The starting design was a nanobody (VHH) modelled against a thiamine pyrophosphate (TPP) enzyme N-terminal TPP-binding domain-containing protein from an Acidobacteriota bacterium. Its CDR3 lay along a target strand and the adjoining loop, while CDR1 and CDR2 faced a neighbouring helix. All structures and binding changes described here were computed, and none was measured.

Target sequence: MDAHEFWATLKRRGLRFFSGVPDSTFQGAYSVMANDPDIRYVPAVREDVALAIASATYFTGGLGGVIMQNSGVGNLVNPLTSFNLMYKIPAFLIVGWRGYGGPPNDAPEHWIMGAKTPQFFDLLDVPYAILKPDNLGAAVDHLLADIKERSVPGALLVRSGVIS

Starting design: QVQLQESGGGLVQPGGSLRLSCAASGTILSRIAVGWYRQAPGKERELVASITSRSSIKYAESVEGRFTISRDNVKNTLYLQMNSLKPEDTAMYYCRDFRTDSWGQGTQVTVSS

Predicted structure:
Amino acid sequence: MDAHEFWATLKRRGLRFFSGVPDSTFQGAYSVMANDPDIRYVPAVREDVALAIASATYFTGGLGGVIMQNSGVGNLVNPLTSFNLMYKIPAFLIVGWRGYGGPPNDAPEHWIMGAKTPQFFDLLDVPYAILKPDNLGAAVDHLLADIKERSVPGALLVRSGVIS
Amino acid sequence: QVQLQESGGGLVQPGGSLRLSCAASGTILSRIAVGWYRQAPGKERELVASITSRSSIKYAESVEGRFTISRDNVKNTLYLQMNSLKPEDTAMYYCRDFRTDSWGQGTQVTVSS
Repeated sequence: MDAHEFWATLKRRGLRFFSGVPDSTFQGAYSVMANDPDIRYVPAVREDVALAIASATYFTGGLGGVIMQNSGVGNLVNPLTSFNLMYKIPAFLIVGWRGYGGPPNDAPEHWIMGAKTPQFFDLLDVPYAILKPDNLGAAVDHLLADIKERSVPGALLVRSGVIS
Repeated sequence: QVQLQESGGGLVQPGGSLRLSCAASGTILSRIAVGWYRQAPGKERELVASITSRSSIKYAESVEGRFTISRDNVKNTLYLQMNSLKPEDTAMYYCRDFRTDSWGQGTQVTVSS
């Protein structure tokens, strides 16, 4: 799908503030976001810091997002379990899914997290949806419904090449 | 792997009833948003009904009052009760898991005199 349509869809649903750790999985989609005058982006050095920054928008009446790679999901476990899930603080996670499809797909350092990424979210009872080229509206709307109904973070999993 | 298996379609006269079932494996239907779609010949798939993980339900206007979506958490099965069927309801009916964007193979519903 087109990167401009991806961000326009999220903006129409009120997602205009993002933090994150830069990641090549998103390629040109990252530059579209960073150059969008209607999106506030605050980069972070680690995914747990990014989640804290995005979570702060909840206390001002908004919903913040995080853009990151699945290799960083481990860095989220502590704030997810000790803060967001305990105190019902929502955030919208955009997670690049390296290692999808298993070996020999992607580089070997991504094979384990590629296979385990959905299981991390299931273990913590964090809602997620998988983005495909033709499901943008449905995936985002149903994930946002879960996030809002439960008041917890949720994850949109994005395979390489789905957003261009 | 999520697998969805629809059943319960068939030939029925106008005004009749059918109950469609969607048995799921590889997912827990009560934990995700799921729905029924239909596709008539020469048309695009359209949403018929959906239910969220918290049991919020949405219907297409064309079926509201006639169709009822439900799920049985013990059997891990999604249902569509279709009453007062019309020829316009003739379509292939699919269940969809919105988390993984998985589809069943479909079950045919034909409403004709």

Residues are numbered sequentially along each chain, not by an antibody scheme. On the target helix, binder Ala33 rested against His142, and binder Phe98 against Ala138 and His142. In CDR2, Thr52 and Ser56 hydrogen-bonded to target Glu149, Ser53 hydrogen-bonded to target Asp146, and Arg54 lay against target Glu149 and Arg150. In CDR3, Arg99, Thr100 and Asp101 reached target Asp122 and the stretch from Tyr128 to Asn135. Each new design carried one mutation and was compared with its parent, the best design up to that point.

The first design introduced S50D in CDR2, and predicted binding was stronger. Ser50 had only grazed target His142, whereas Asp50 formed a hydrogen bond with it. A carboxylate reaches slightly farther than a serine hydroxyl and is a good acceptor for a histidine NH, which probably accounts for the gain. This design became the parent.

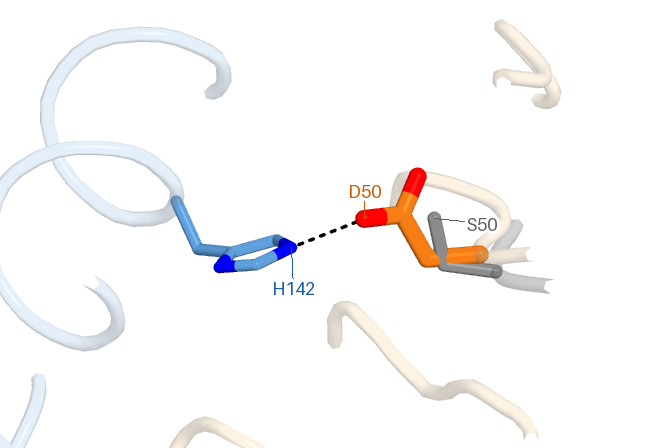
S50D beside target His142, with the old side chain in gray, the new one in orange and target residues in blue. Here and below, any dashes link polar atoms that lie close in one sampled model; the text goes by what most predictions agree on, which may be fewer bonds.

F98I, in CDR3, made predicted binding much weaker, and the design could not be placed reliably on the target. Phe98 had covered target Ala138 and His142. Isoleucine is also hydrophobic, but it is shorter and branched, so the flat ring may be what suits this patch of helix.

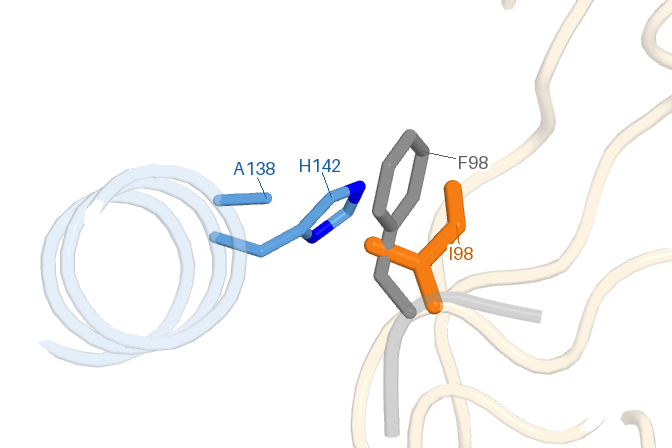
F98I with target Ala138 and His142.

With R99K, also in CDR3, predicted binding fell sharply and no dependable pose emerged. Arg99 had formed a salt bridge with target Asp122, packed against and hydrogen-bonded to target Tyr128, and paired its backbone with that of target Ile130. Lysine keeps the charge but lacks the planar guanidinium group and its several hydrogen-bond donors, suggesting that charge alone was insufficient.

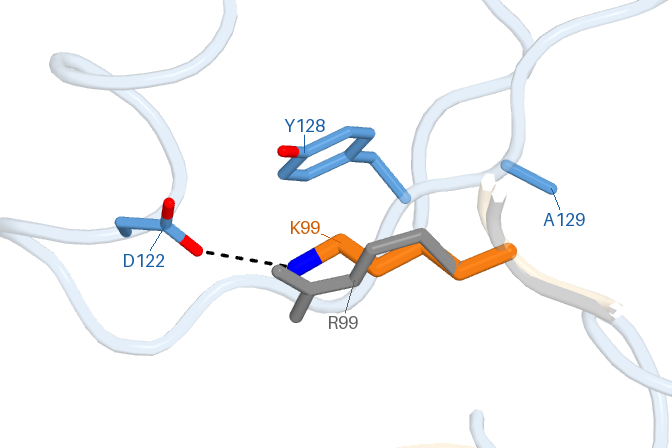
R99K with target Asp122, Tyr128 and Ala129.

R99S gave far weaker predicted binding and left the binder's position uncertain. Serine is neutral and presumably too short to reach target Asp122 or cover Tyr128. Its backbone could in principle still pair with Ile130, which points to the arginine side chain as the missing element.

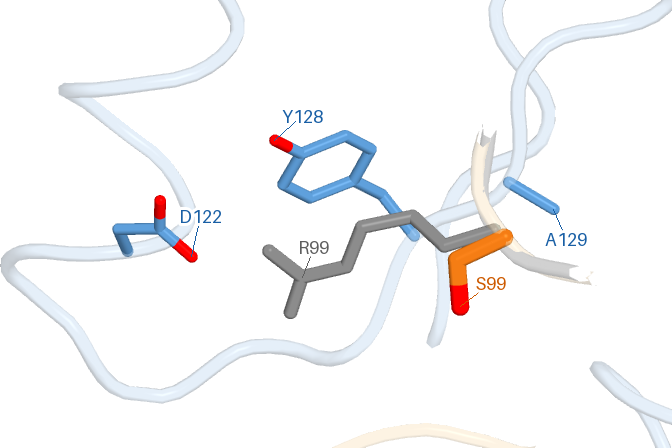
R99S laid onto the parent's pose, with target Asp122, Tyr128 and Ala129.

The CDR3 mutation T100Y strengthened predicted binding. In the parent, Thr100 had been held by a backbone hydrogen bond to target Lys132. Tyr100 kept that bond, packed against target Ile130 and hydrogen-bonded to target Tyr128, while binder Arg99 shifted its own hydrogen bond to the backbone of Tyr128. A long aromatic side chain with a polar tip seems well matched to a strand offering both a nonpolar surface and a hydrogen-bond partner. T100Y was carried forward with S50D.

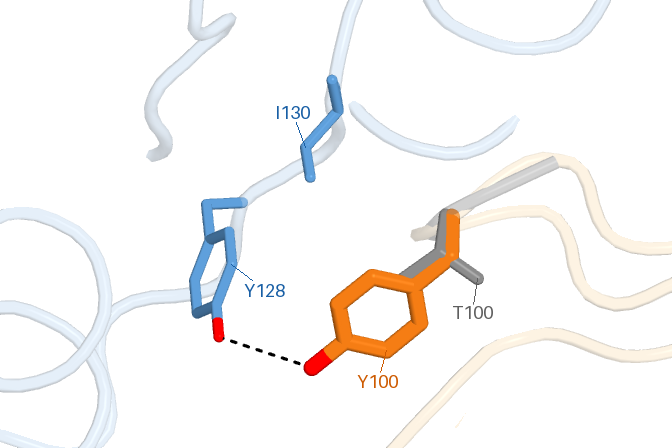
T100Y with target Tyr128 and Ile130.

For R99F, made on this new parent, predicted binding was much weaker, with no credible arrangement of the complex. Phenylalanine offers a flat face that might lie against target Tyr128, but it can make neither the salt bridge to Asp122 nor the side-chain hydrogen bond. Bulk and planarity were apparently no substitute for arginine's polar contacts.

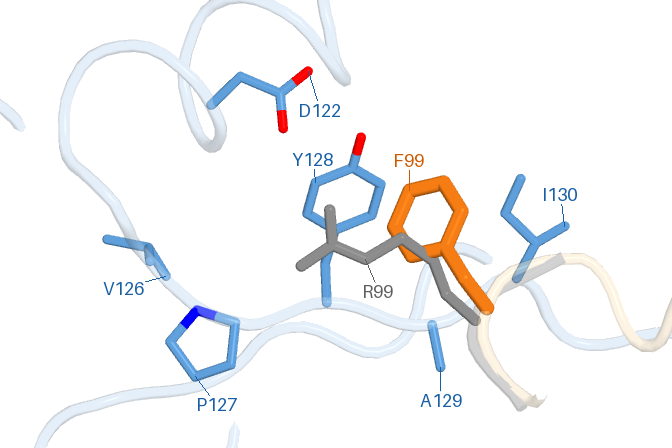
R99F laid onto the parent's pose, with target Asp122 and Val126 through Ile130.

The charge reversal R54E, in CDR2, greatly weakened predicted binding, and the pose became unreliable. Arg54 had packed against target Glu149 and Arg150, close to the latter's positive charge. Glutamate would remove that like-charge pairing but bring a negative charge near target Glu149 and Asp146. The acidic residues may matter more here than Arg150, although lost packing could also have contributed.

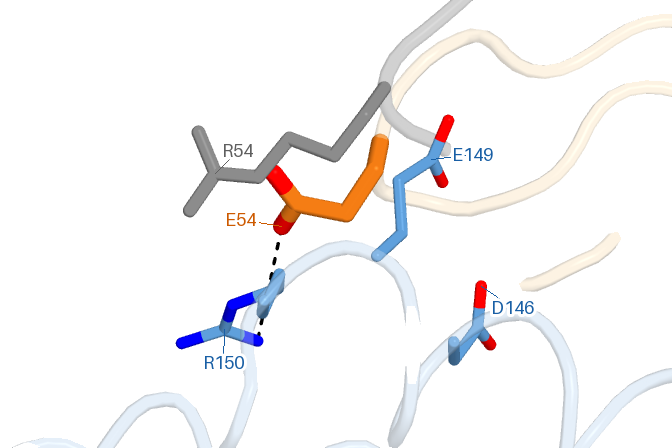
R54E with target Asp146, Glu149 and Arg150.

R99N led to a large drop in predicted binding and yielded no trustworthy complex. Asparagine can donate hydrogen bonds, but it is short and uncharged. It probably could not span target Asp122 and the Tyr128 backbone as Arg99 did.

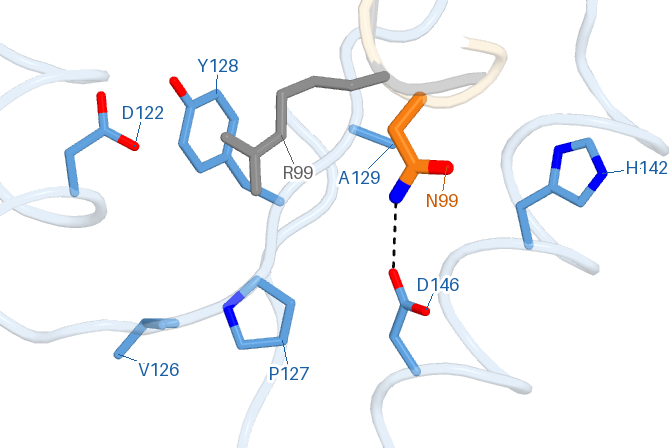
R99N with nearby target residues, including Asp122, Tyr128 and Ala129.

After D101G in CDR3, predicted binding was far weaker and the binder had no well-defined placement. Asp101 had packed against target Lys132 and Asn135, near the like charge of target Asp134. Glycine removes any repulsion, but it also gives up the packing and any attraction to Lys132, and it may have loosened the loop.

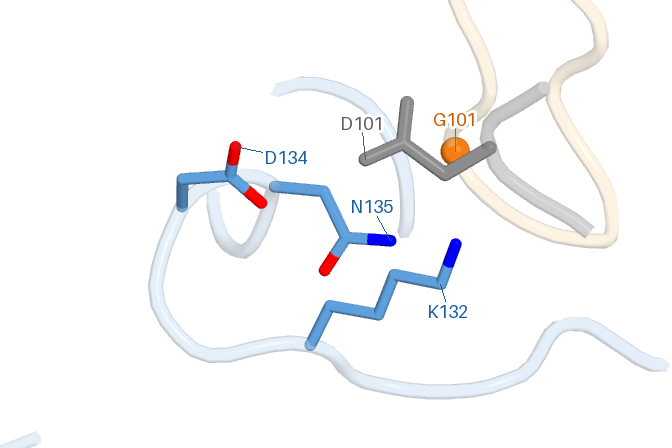
D101G with target Lys132, Asp134 and Asn135.

R99K was tested again, now alongside Tyr100, and predicted binding was again much weaker, without a reliable pose. In this parent, Arg99 linked target Asp122 to the backbone of Tyr128. The neighbouring tyrosine's added contacts evidently did not make lysine an adequate replacement.

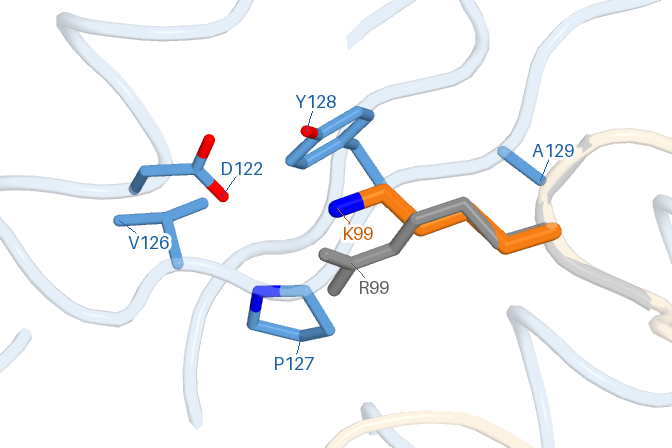
R99K laid onto the Tyr100 parent's pose, with target Asp122 and Val126 through Ala129.

In CDR1, A33P produced stronger predicted binding. Pro33 rested against target His142 just as Ala33 had, and binder Ser53 gained a backbone hydrogen bond to target Asp146. Proline adds a little nonpolar surface and restricts the backbone, so it may have helped seat the adjacent CDR2 on the helix. The mutation joined S50D and T100Y in the parent.

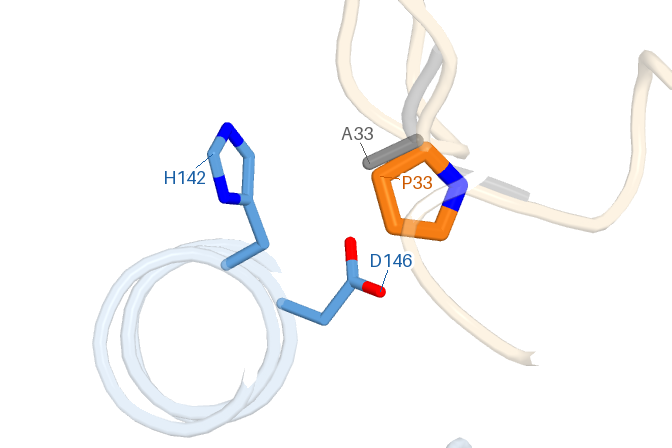
A33P with target His142 and Asp146.

Y100L weakened predicted binding considerably. Leu100 retained the packing against target Ile130 and the backbone bond to Lys132, but lost the hydrogen bond to Tyr128. Binder Arg99 reverted from its bond with the Tyr128 backbone to its earlier bond with that residue, and binder Ser53 lost its backbone bond to target Asp146. A new hydrogen bond from binder Asp101 to target Asn135 did not compensate. Tyrosine's ring and hydroxyl may support the wider network, but the contacts do not fully explain the size of the loss, since Thr100 had also lacked the Tyr128 bond.

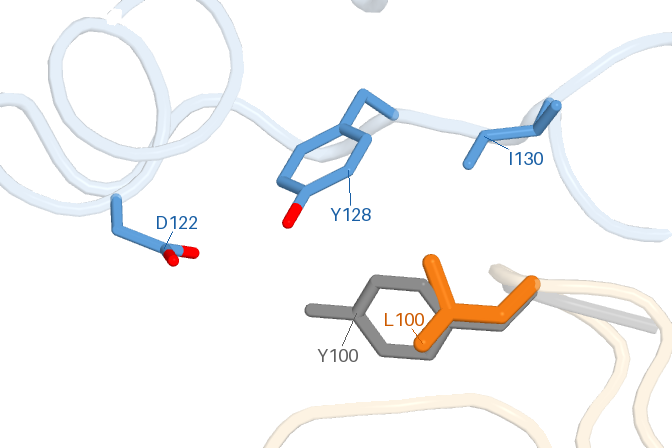
Y100L with target Asp122, Tyr128 and Ile130.

At the base of CDR3, R96F gave much weaker predicted binding and no convincing pose. Arg96 had only brushed target Asn135 and Ala138, so its direct contacts do not explain the result. Its charge or flexibility may help to shape the loop.

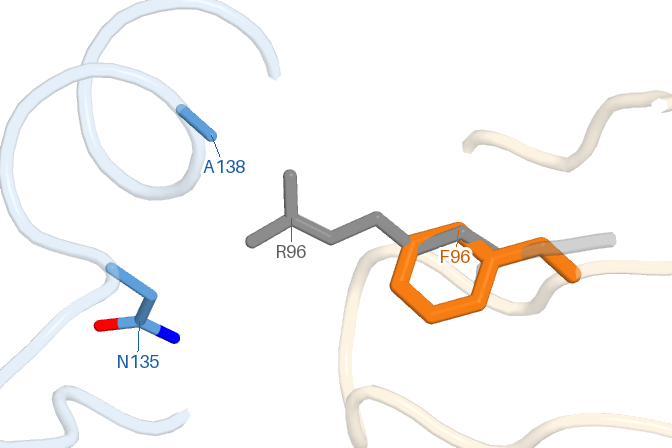
R96F with target Asn135 and Ala138.

With T52Y in CDR2, predicted binding dropped steeply, and the complex could not be modelled with confidence. Thr52 had hydrogen-bonded to target Glu149. Tyrosine also carries a hydroxyl, but much farther from the backbone, and its ring probably did not fit so close to the helix.

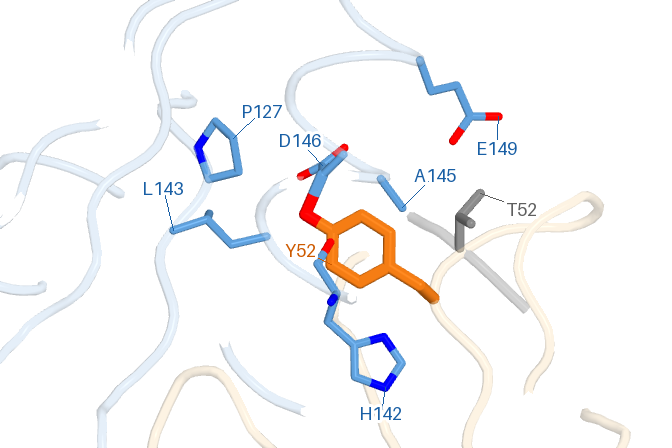
T52Y with nearby target residues, including His142, Ala145, Asp146 and Glu149.

R96W made predicted binding far weaker and left the pose in doubt. As with phenylalanine, a rigid aromatic group replaced a flexible, charged side chain that made only slight contact with target Asn135 and Ala138. Both results could reflect crowding or a disturbed CDR3, though neither established the cause.

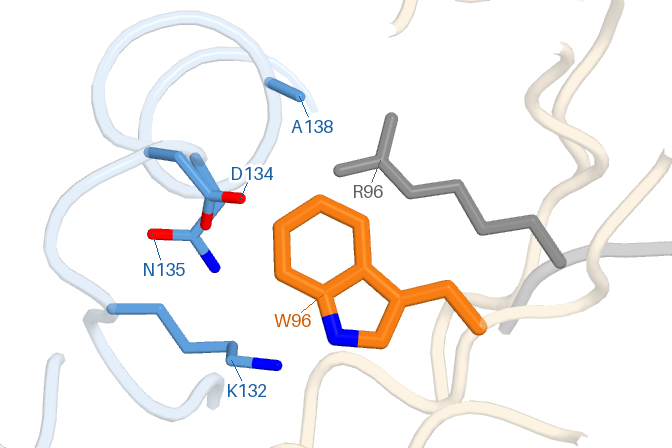
R96W with target Lys132, Asp134, Asn135 and Ala138.

Predicted binding with D101K was much weaker, and no reliable placement was found. In this parent, Asp101 made a backbone hydrogen bond to target Lys132 and packed against Lys132 and Asn135. Lysine might have paired with target Asp134, but it would also set a positive charge beside Lys132. Together with D101G, this suggested that a compact acidic side chain suits the site despite the nearby Asp134.

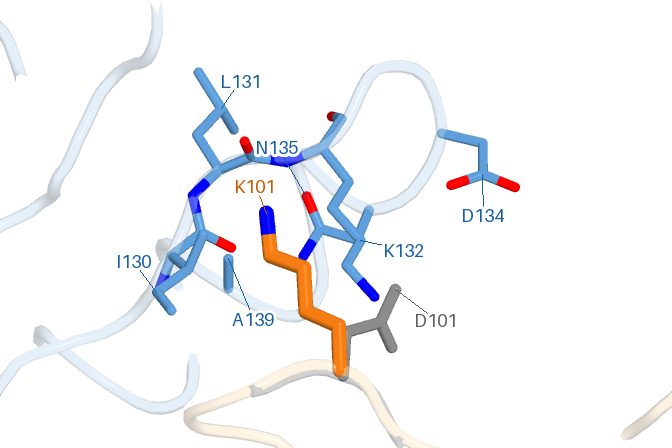
D101K laid onto the parent's pose, with nearby target residues including Lys132, Asp134 and Asn135.

D50Y caused a large loss of predicted binding, with no dependable pose. It removed the carboxylate that hydrogen-bonded to target His142 and put a large ring in its place. Serine had been accommodated here without that bond, so crowding probably added to the loss.

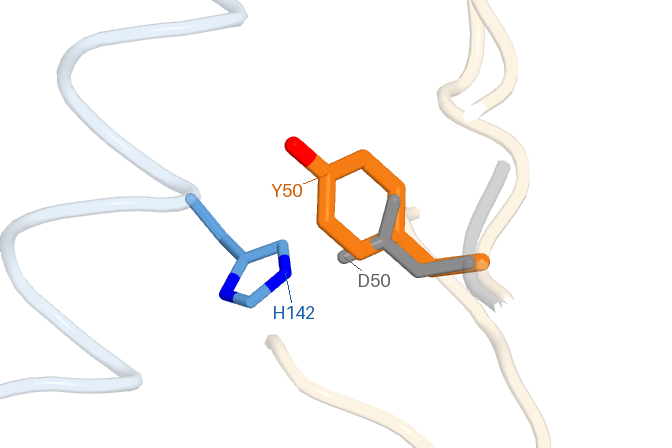
D50Y laid onto the parent's pose, with target His142.

T52S left predicted binding essentially unchanged. Ser52 preserved the hydrogen bond to target Glu149, although binder Ser53 lost its backbone bond to target Asp146. A short side chain with a hydroxyl appeared sufficient, and threonine's methyl group seemed to matter little. The parent was retained.

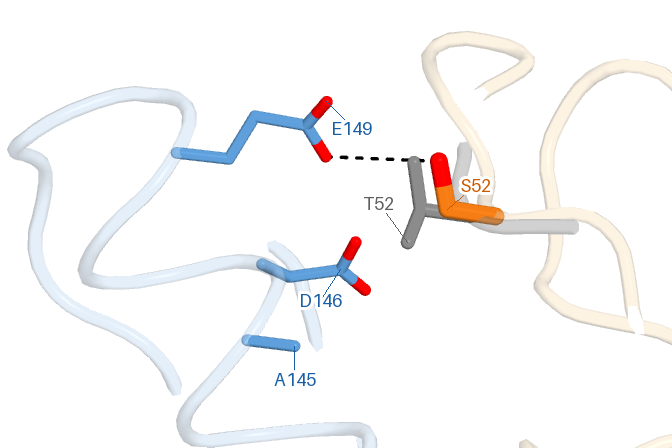
T52S with target Ala145, Asp146 and Glu149.

The best design overall combined A33P, S50D and T100Y. Its predicted binding was much stronger than that of the starting design, and its modelled interface was of moderate confidence.

Final design: QVQLQESGGGLVQPGGSLRLSCAASGTILSRIPVGWYRQAPGKERELVADITSRSSIKYAESVEGRFTISRDNVKNTLYLQMNSLKPEDTAMYYCRDFRYDSWGQGTQVTVSS

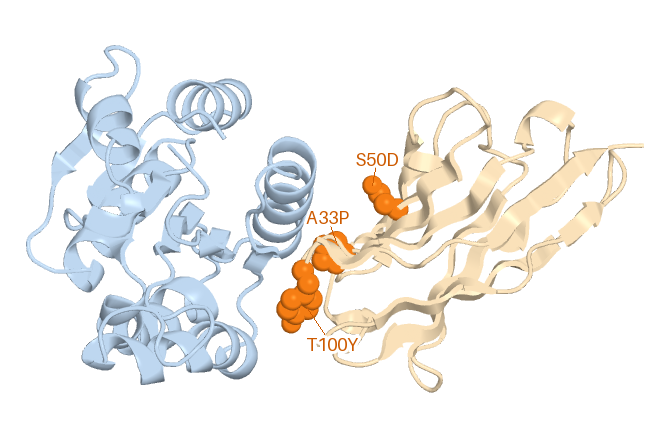
The whole final complex, with the target in pale blue, the binder in pale orange and the side chains that differ from the start as orange spheres.

Along the target's strand and loop, the predictions favored a binder with arginine at position 99, bridging target Asp122 and Tyr128 while its backbone pairs with Ile130. They also favored tyrosine at 100 to cover target Ile130 and bond to Tyr128, and aspartate at 101 beside target Lys132 and Asn135. On the helix, they favored surrounding target His142 with a phenylalanine ring at 98, a proline at 33 and a short carboxylate at 50. Toward target Asp146 and Glu149, the preference was for threonine or serine at 52 and arginine over glutamate at 54, with Ser53 and Ser56 supplying further hydrogen bonds but never varied. The predictions argued against every tested replacement of Arg99, including lysine, as well as isoleucine at 98, leucine at 100, glycine or lysine at 101, and bulky aromatic residues at 50, 52 or 96.